The starting design is a nanobody that lies across a helical patch and a neighbouring strand of its target, a DUF397 domain-containing protein from Jiangella. Both chains are numbered sequentially here, with no antibody numbering scheme.

Target: MDNAEQPVVTPEHIRELWDAGLTGSSHQGQPALCLTADSRVVVSDRVKSGTLVITAAELRNFTRGRFTAQDARQVAWALTEELRHGAAVG

Starting nanobody: EVQLQASGGGLVQAGGSLRLSCAASGRTDSTSIMAWFRQAPGKEREFVTAISSYSGSTSYTDSVKGRFTISRDNAKNTVYLEMNSLKPEDTAVYYCATLVVDRRSIVTGYILYMYWGQGTQVTVSS

Predicted starting complex, target first:
């Protein structure tokens, strides 16, 4: 199985999500990490199509409002493992 | 739920080695990602390393790369932390944990949370 079809969550996705959550009170959209139908991972408003992975609010809850580069790596790694191998794939 | 039993801590000279163990029992379908954290006196608990049972992939904090190795024994449902080239700054209570990545619903997506085991003390003398 080549990597072109497997989702990857990067630390940069997580940092982007965190930053969006700091300013995400704009217009009641909730920034979220989403998985598109072609297995790309994007940070977007939840109103866009795709499968919701994790919201900025949940990231903030998990880190208890503190965010480090290590948090970004750990969360990205854990989400990548779950997206690729978890039982929740439909 | 899941129970995590950590052991193997102790006192060791700088440059020495220790091996920590963490056995999981109970609901082991929540143990797909197992991790070690540590907490030094007066500091917050920090991530050390984790391993995925899905792929065997590992993640390490920068300060332990090349010195610490996490591994998993599937038959015993146990993870190990081999700590080599120990330094006084590695002194801490080490905690075994499982990081649960749980899809609650399509609406809420995944949530992340931790189950924690008891800590085991590691002391590295200079």

CDR1 and CDR2 meet a target helix: the binder's I33 rests against W77 and A78, while its S52, Y54 and S55 hydrogen-bond to the target's E81 or E82. In CDR3, Y110 pairs its backbone with the target's strand at V53, and L99, L112 and M114 gather around the target's F62. Framework residues add contacts, including salt bridges to the target's R66 and R73.

All the structures here are computed, and each swap's effect is inferred from the modelled interface, with nothing measured. Every round alters the template, meaning the best design so far, and is compared with it.

The first round swaps Y54F in CDR2, and predicted binding is about the same. Without its hydroxyl, the ring loses the hydrogen bond to the target's E82 but still lies against E81, H85 and G86. The binder's L99 and V101 gain contact with the target's A78, while the salt bridge to R73 goes. The hydroxyl looks dispensable, and the template keeps its tyrosine.

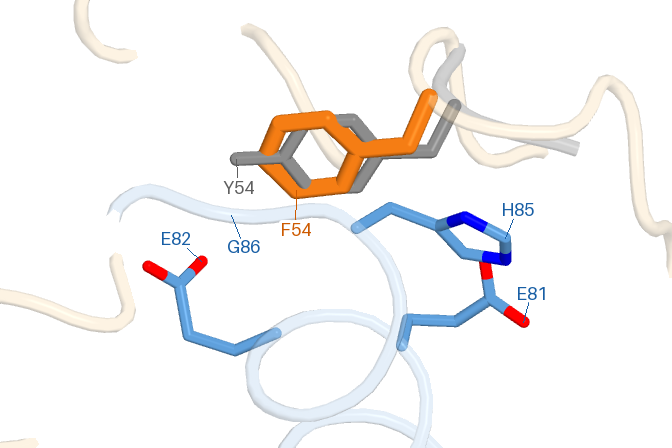
Y54F beside the target's E81, E82, H85 and G86, with the old side chain in gray, the new one in orange and target residues in blue. In every panel, a dashed line is a polar contact in that particular model; only those that persist from model to model count as bonds in the text.

With Y110D in CDR3, the nanobody is predicted to bind more weakly. The tyrosine lies against the target's V53 and E82 and makes the backbone hydrogen bond to V53, whereas aspartate only grazes L52, V53 and E58. A short, negative side chain is probably a poor substitute for a broad ring on this partly greasy, partly acidic surface. Y110 stays.

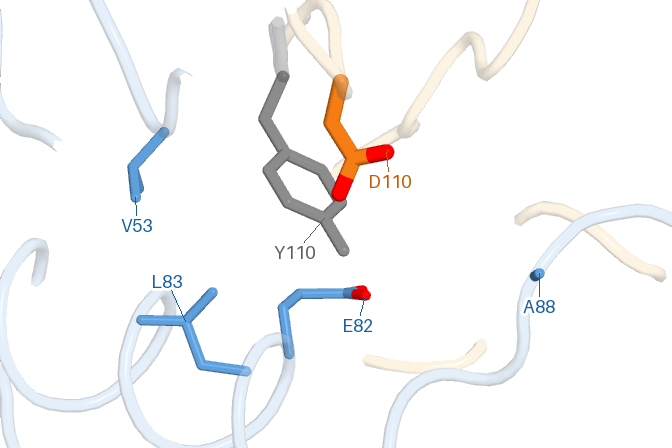
Y110D with the target's V53, E82, L83 and A88.

Next comes S32A in CDR1, which is predicted to bind more tightly. Neither serine nor alanine holds a steady contact with the target in this comparison, so the contacts don't explain the gain. An effect on the loop's shape is one possibility. A32 joins the template.

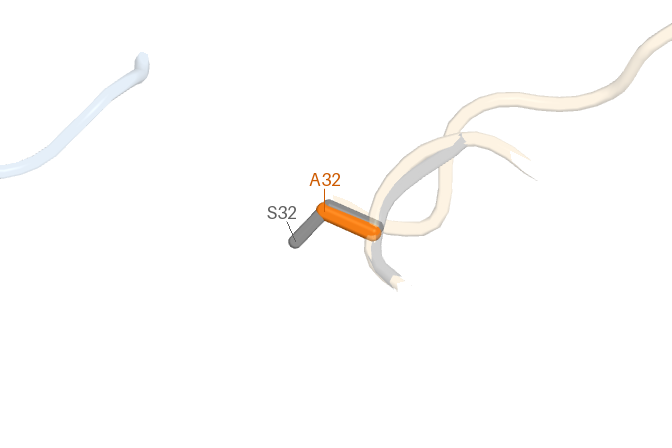
S32A, with no target residue close enough to be drawn.

Pairing Y54F with Y110A gives a design predicted to bind more weakly. F54 retains contact with the target's H85 and G86, but not E81 or E82. A110 only brushes the strand and loses the backbone bond to V53, and the binder's L112 loses its own to the target's E58. Y54F alone made little difference earlier, so suspicion falls on removing the ring at 110, though alanine is not tested separately. Neither swap is kept.

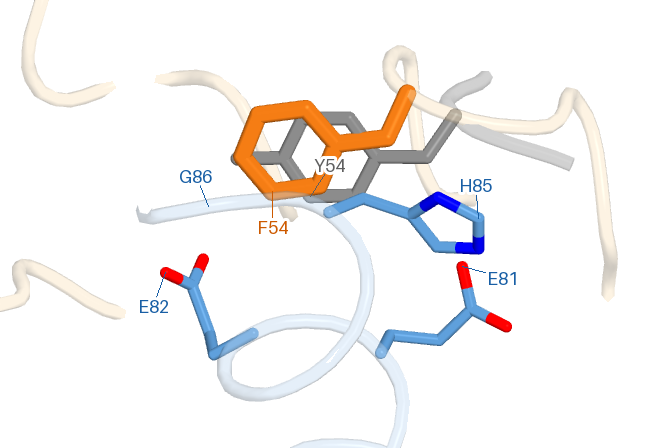
Y54F, one of this round's two swaps, with the target's E81, E82, H85 and G86.

I106V, in CDR3, leaves predicted binding essentially level. Isoleucine skims the target's L52, and the slightly smaller valine skims V89 instead. Neither is well buried in the interface, which may be why one carbon matters so little. The template is unchanged.

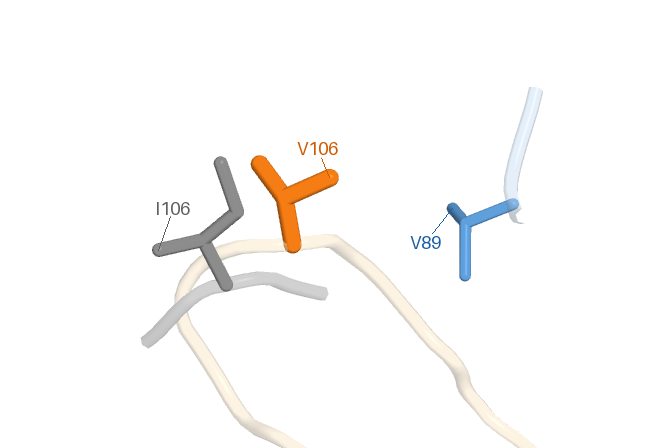
I106V near the target's V89.

The CDR2 swap S52M is predicted to bind far more weakly. Serine fits against the target's W77 and E81 and hydrogen-bonds to E81; methionine touches both but cannot make that bond. Its neighbours suffer too: the binder's S57 loses its hydrogen bond to W77, Y54 loses packing with E82, and S55 slips away from H85. New contacts elsewhere do not compensate. The long side chain probably crowds a tight space between loop and helix, and it is dropped.

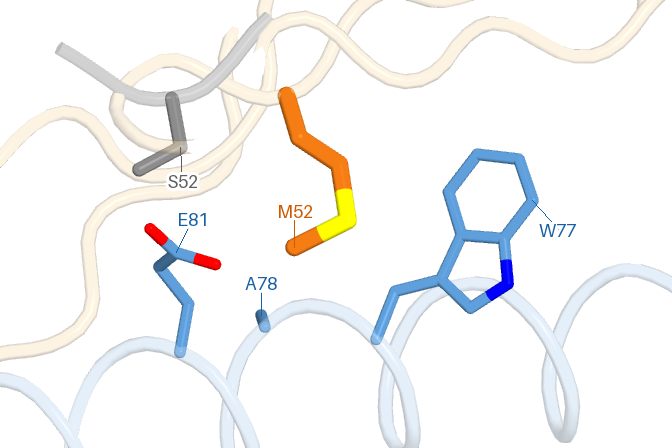
S52M with the target's W77, A78 and E81.

Back in CDR3, G109H is predicted to bind more weakly. Glycine scarcely reaches the target's L52 and V53, while histidine leans on L52 and hydrogen-bonds to E58. However, the binder's L112 loses both its backbone bond to E58 and its contact with V75. The histidine seems to make its contacts at the expense of more useful ones, so G109 remains.

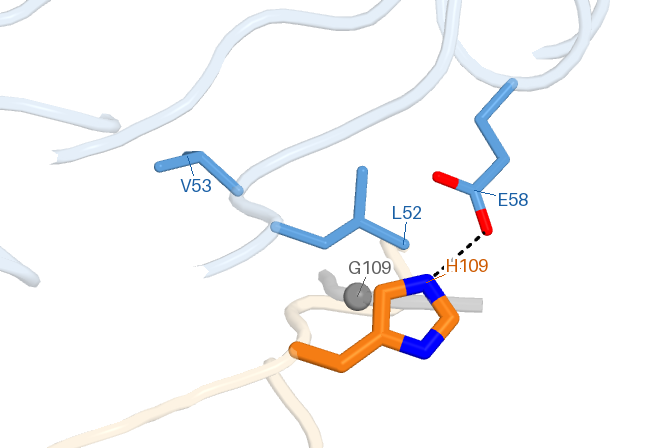
G109H with the target's L52, V53 and E58.

Y113R, a little further along CDR3, is predicted to bind more tightly. Old and new side chains alike only graze the target's F62. The contact changes are elsewhere: the binder's S55 trades contact with H85 for a backbone hydrogen bond to E81, and V101 settles against the target's A78. A positive charge may suit a site near the acidic E58, although no salt bridge appears. R113 is carried forward.

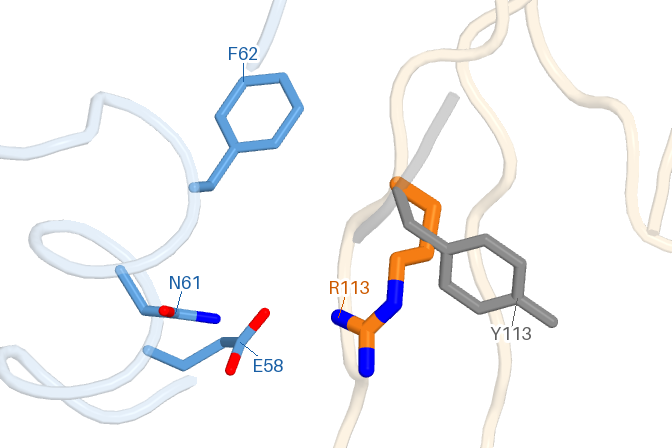
Y113R with the target's E58, N61 and F62.

After T108S in CDR3, predicted binding hardly moves. Threonine and serine both have just a glancing contact with the target's L52, so the missing methyl group appears to do little. The binder's I106 gains contact with the target's V89 without a clear benefit, and the template keeps T108.

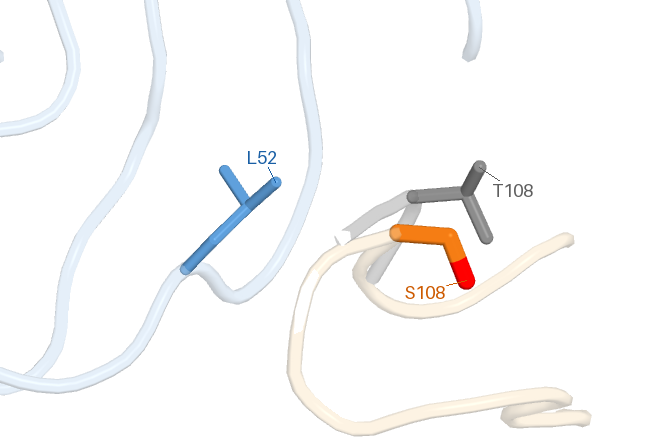
T108S beside the target's L52.

The double swap of I51T in CDR2 and R113E in CDR3 is predicted to bind more weakly. Position 51 stays at the fringe of the target's W77, and 113 at the fringe of F62. The S55 backbone bond and V101 contact that arrived with arginine disappear, as does the contact between the binder's Y54 and the target's G86. Repulsion between E113 and the target's E58 would fit, but threonine could also be unsettling CDR2. Their effects cannot be separated, and both are discarded.

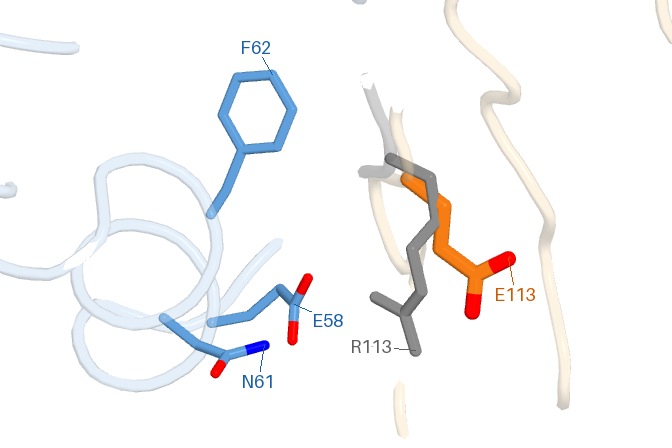
R113E, one of this round's two swaps, with the target's E58, N61 and F62.

V107K in CDR3 is predicted to bind about as tightly as the template. The long, charged lysine only brushes the target's L52, as valine does, which suggests that this side chain faces mostly solvent. It is not adopted.

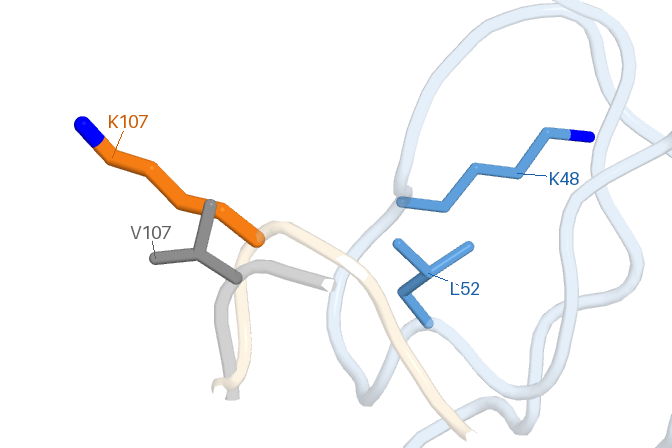
V107K with the target's K48 and L52.

At the same position, V107T makes no real difference to predicted binding. Threonine has valine's branched shape with a polar hydroxyl, and keeps the same faint contact with the target's L52. The position appears indifferent to greasy, charged or polar chemistry, and valine stays.

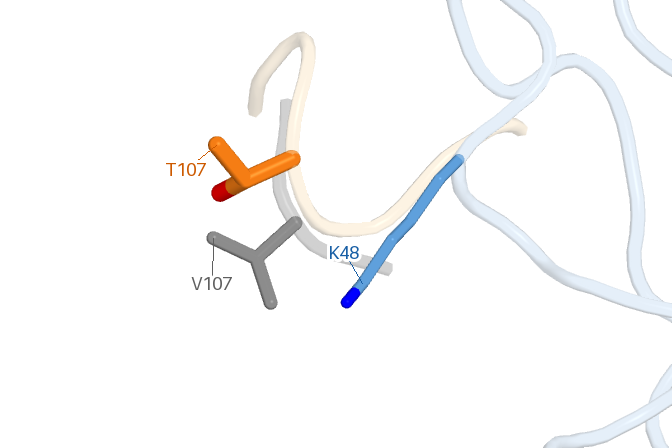
V107T near the target's K48.

Swapping I33L in CDR1 together with S52G in CDR2 yields a design predicted to bind more tightly. Leucine keeps isoleucine's contacts with the target's W77 and A78 and extends to Q74. Glycine gives up serine's hydrogen bond to E81 and hardly touches the helix. Meanwhile, the binder's Y54 gains a backbone hydrogen bond to E81, losing its bond to E82 and its contact with G86.

Leucine may fit the helix better, or glycine may let CDR2 settle differently; neither can take the credit alone. Since this design manages without the serine's bond, methionine's earlier trouble looks more like a matter of bulk. Both swaps enter the template.

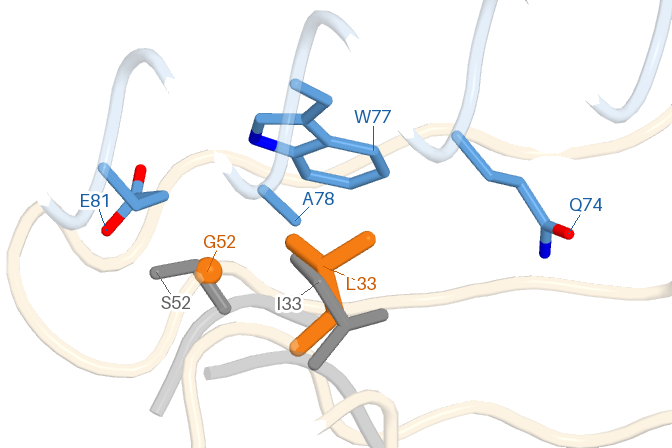
I33L and S52G with the target's Q74, W77, A78 and E81.

With G109P, predicted binding holds roughly steady. Proline rests against the target's L52 and T55, where glycine only skimmed the strand. Unlike histidine, this compact ring leaves the contacts of the binder's L112 intact, which may be why it is tolerated. The added contact brings no evident gain, so glycine is retained.

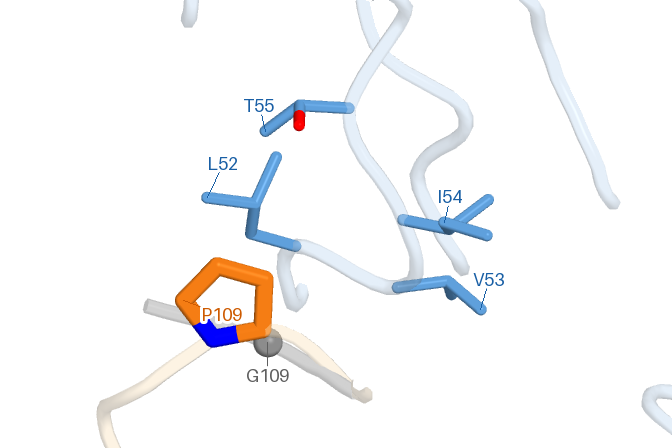
G109P along the target's L52, V53, I54 and T55.

S57T in CDR2 is predicted to bind much as the template does. Both side chains carry a hydroxyl, and the hydrogen bond to the target's W77 survives. There seems to be room for the extra methyl group but no reward for it, and S57 stays.

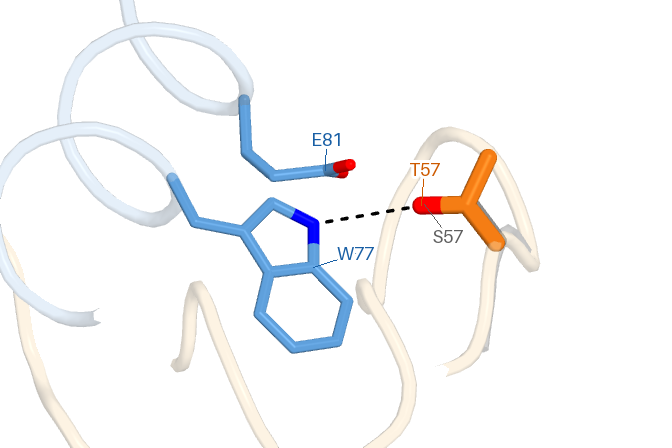
S57T with the target's W77 and E81.

T108S returns, now on the template carrying L33 and G52, and predicted binding is again about level. Either residue just grazes the target's L52, supporting the idea that this methyl group contributes little. The swap is left out.

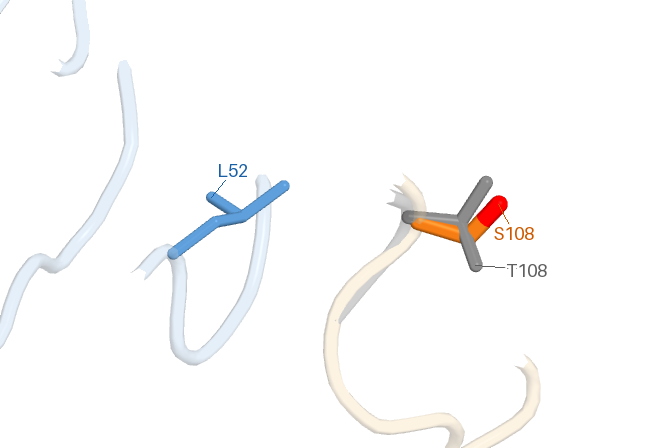
T108S next to the target's L52.

In CDR1, D29F is predicted to bind more weakly. Neither residue makes steady contact with the target, and the binder's S30 even gains a hydrogen bond to the target's E82, so the contacts leave the loss unexplained. A large greasy ring in place of a small charged group might disturb the loop. D29 is kept.

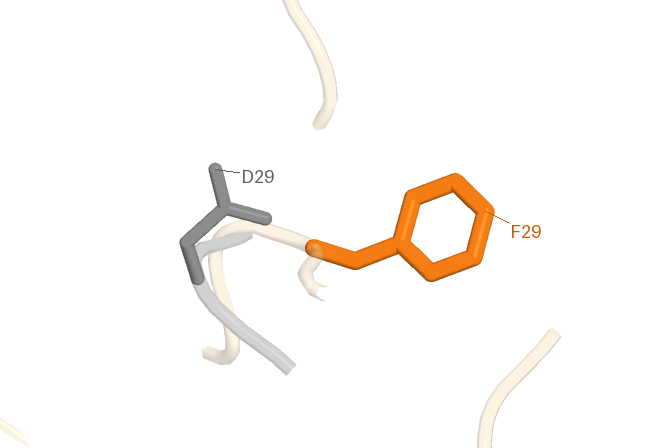
D29F, with no target residue near enough to be drawn.

S53W in CDR2 has little effect on predicted binding. Tryptophan is far larger than serine, yet it too only brushes the target's E81. This side chain presumably points away from the helix, in contrast to the cramped position 52 next door. The template keeps its serine.

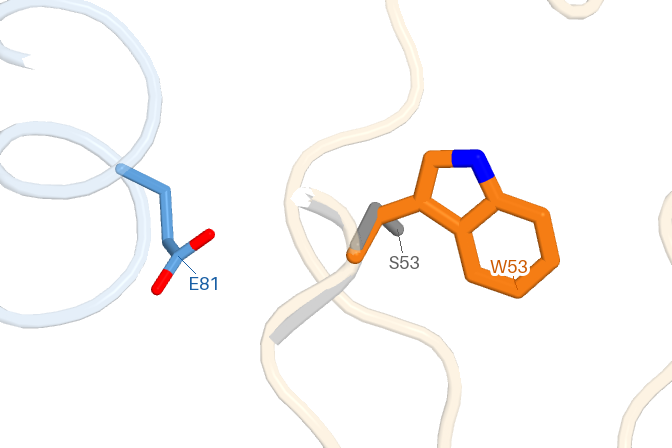
S53W beside the target's E81.

For Y54R, predicted binding is close to the template's. Tyrosine lies against the target's E81 and H85 and bonds to E81 through its backbone. Arginine keeps the H85 contact and forms a salt bridge with E82, but gives up the E81 interactions. The exchange appears to be about even, and Y54 remains.

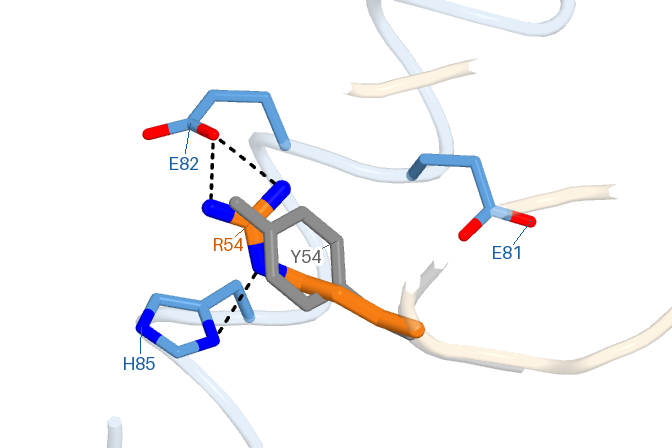
Y54R with the target's E81, E82 and H85.

The best design overall carries S32A, I33L, S52G and Y113R. It is predicted to bind far more tightly than the starting nanobody, and its interface is modelled with confidence. In this complex, the binder's A32 also touches the target's A78.

Final nanobody: EVQLQASGGGLVQAGGSLRLSCAASGRTDSTALMAWFRQAPGKEREFVTAIGSYSGSTSYTDSVKGRFTISRDNAKNTVYLEMNSLKPEDTAVYYCATLVVDRRSIVTGYILRMYWGQGTQVTVSS

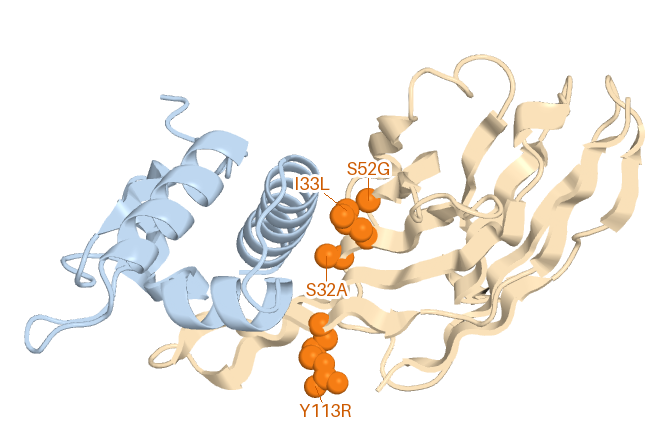
The whole final complex, with the target in pale blue, the binder in pale orange and the side chains that differ from the start as orange spheres.

For this target, the predictions favor a close fit along the helix from Q74 to H85. That means alanine at binder position 32 and the pairing of leucine at 33 with glycine at 52. The binder's 54 and 55 hydrogen-bond to the target's E81, and serine or threonine at 57 bonds to W77. Position 54 accepts tyrosine, phenylalanine or arginine, all long enough to reach the target's H85.

In CDR3, the predictions favor tyrosine at 110, with its backbone paired to the target's V53, and arginine at 113. The hydrophobic L99, L112 and M114 surround the target's F62 in both the starting and final designs, although no round tests them. Positions 53 and 106 to 108 tolerate the swaps tried and gain nothing from them.

The predictions argue most strongly against bulk at 52. They also disfavor a short side chain at 110, histidine at 109, phenylalanine at 29, and threonine at 51 combined with glutamate at 113. A new contact is worth judging by what it displaces, especially the backbone hydrogen bonds to the target's V53 and E58.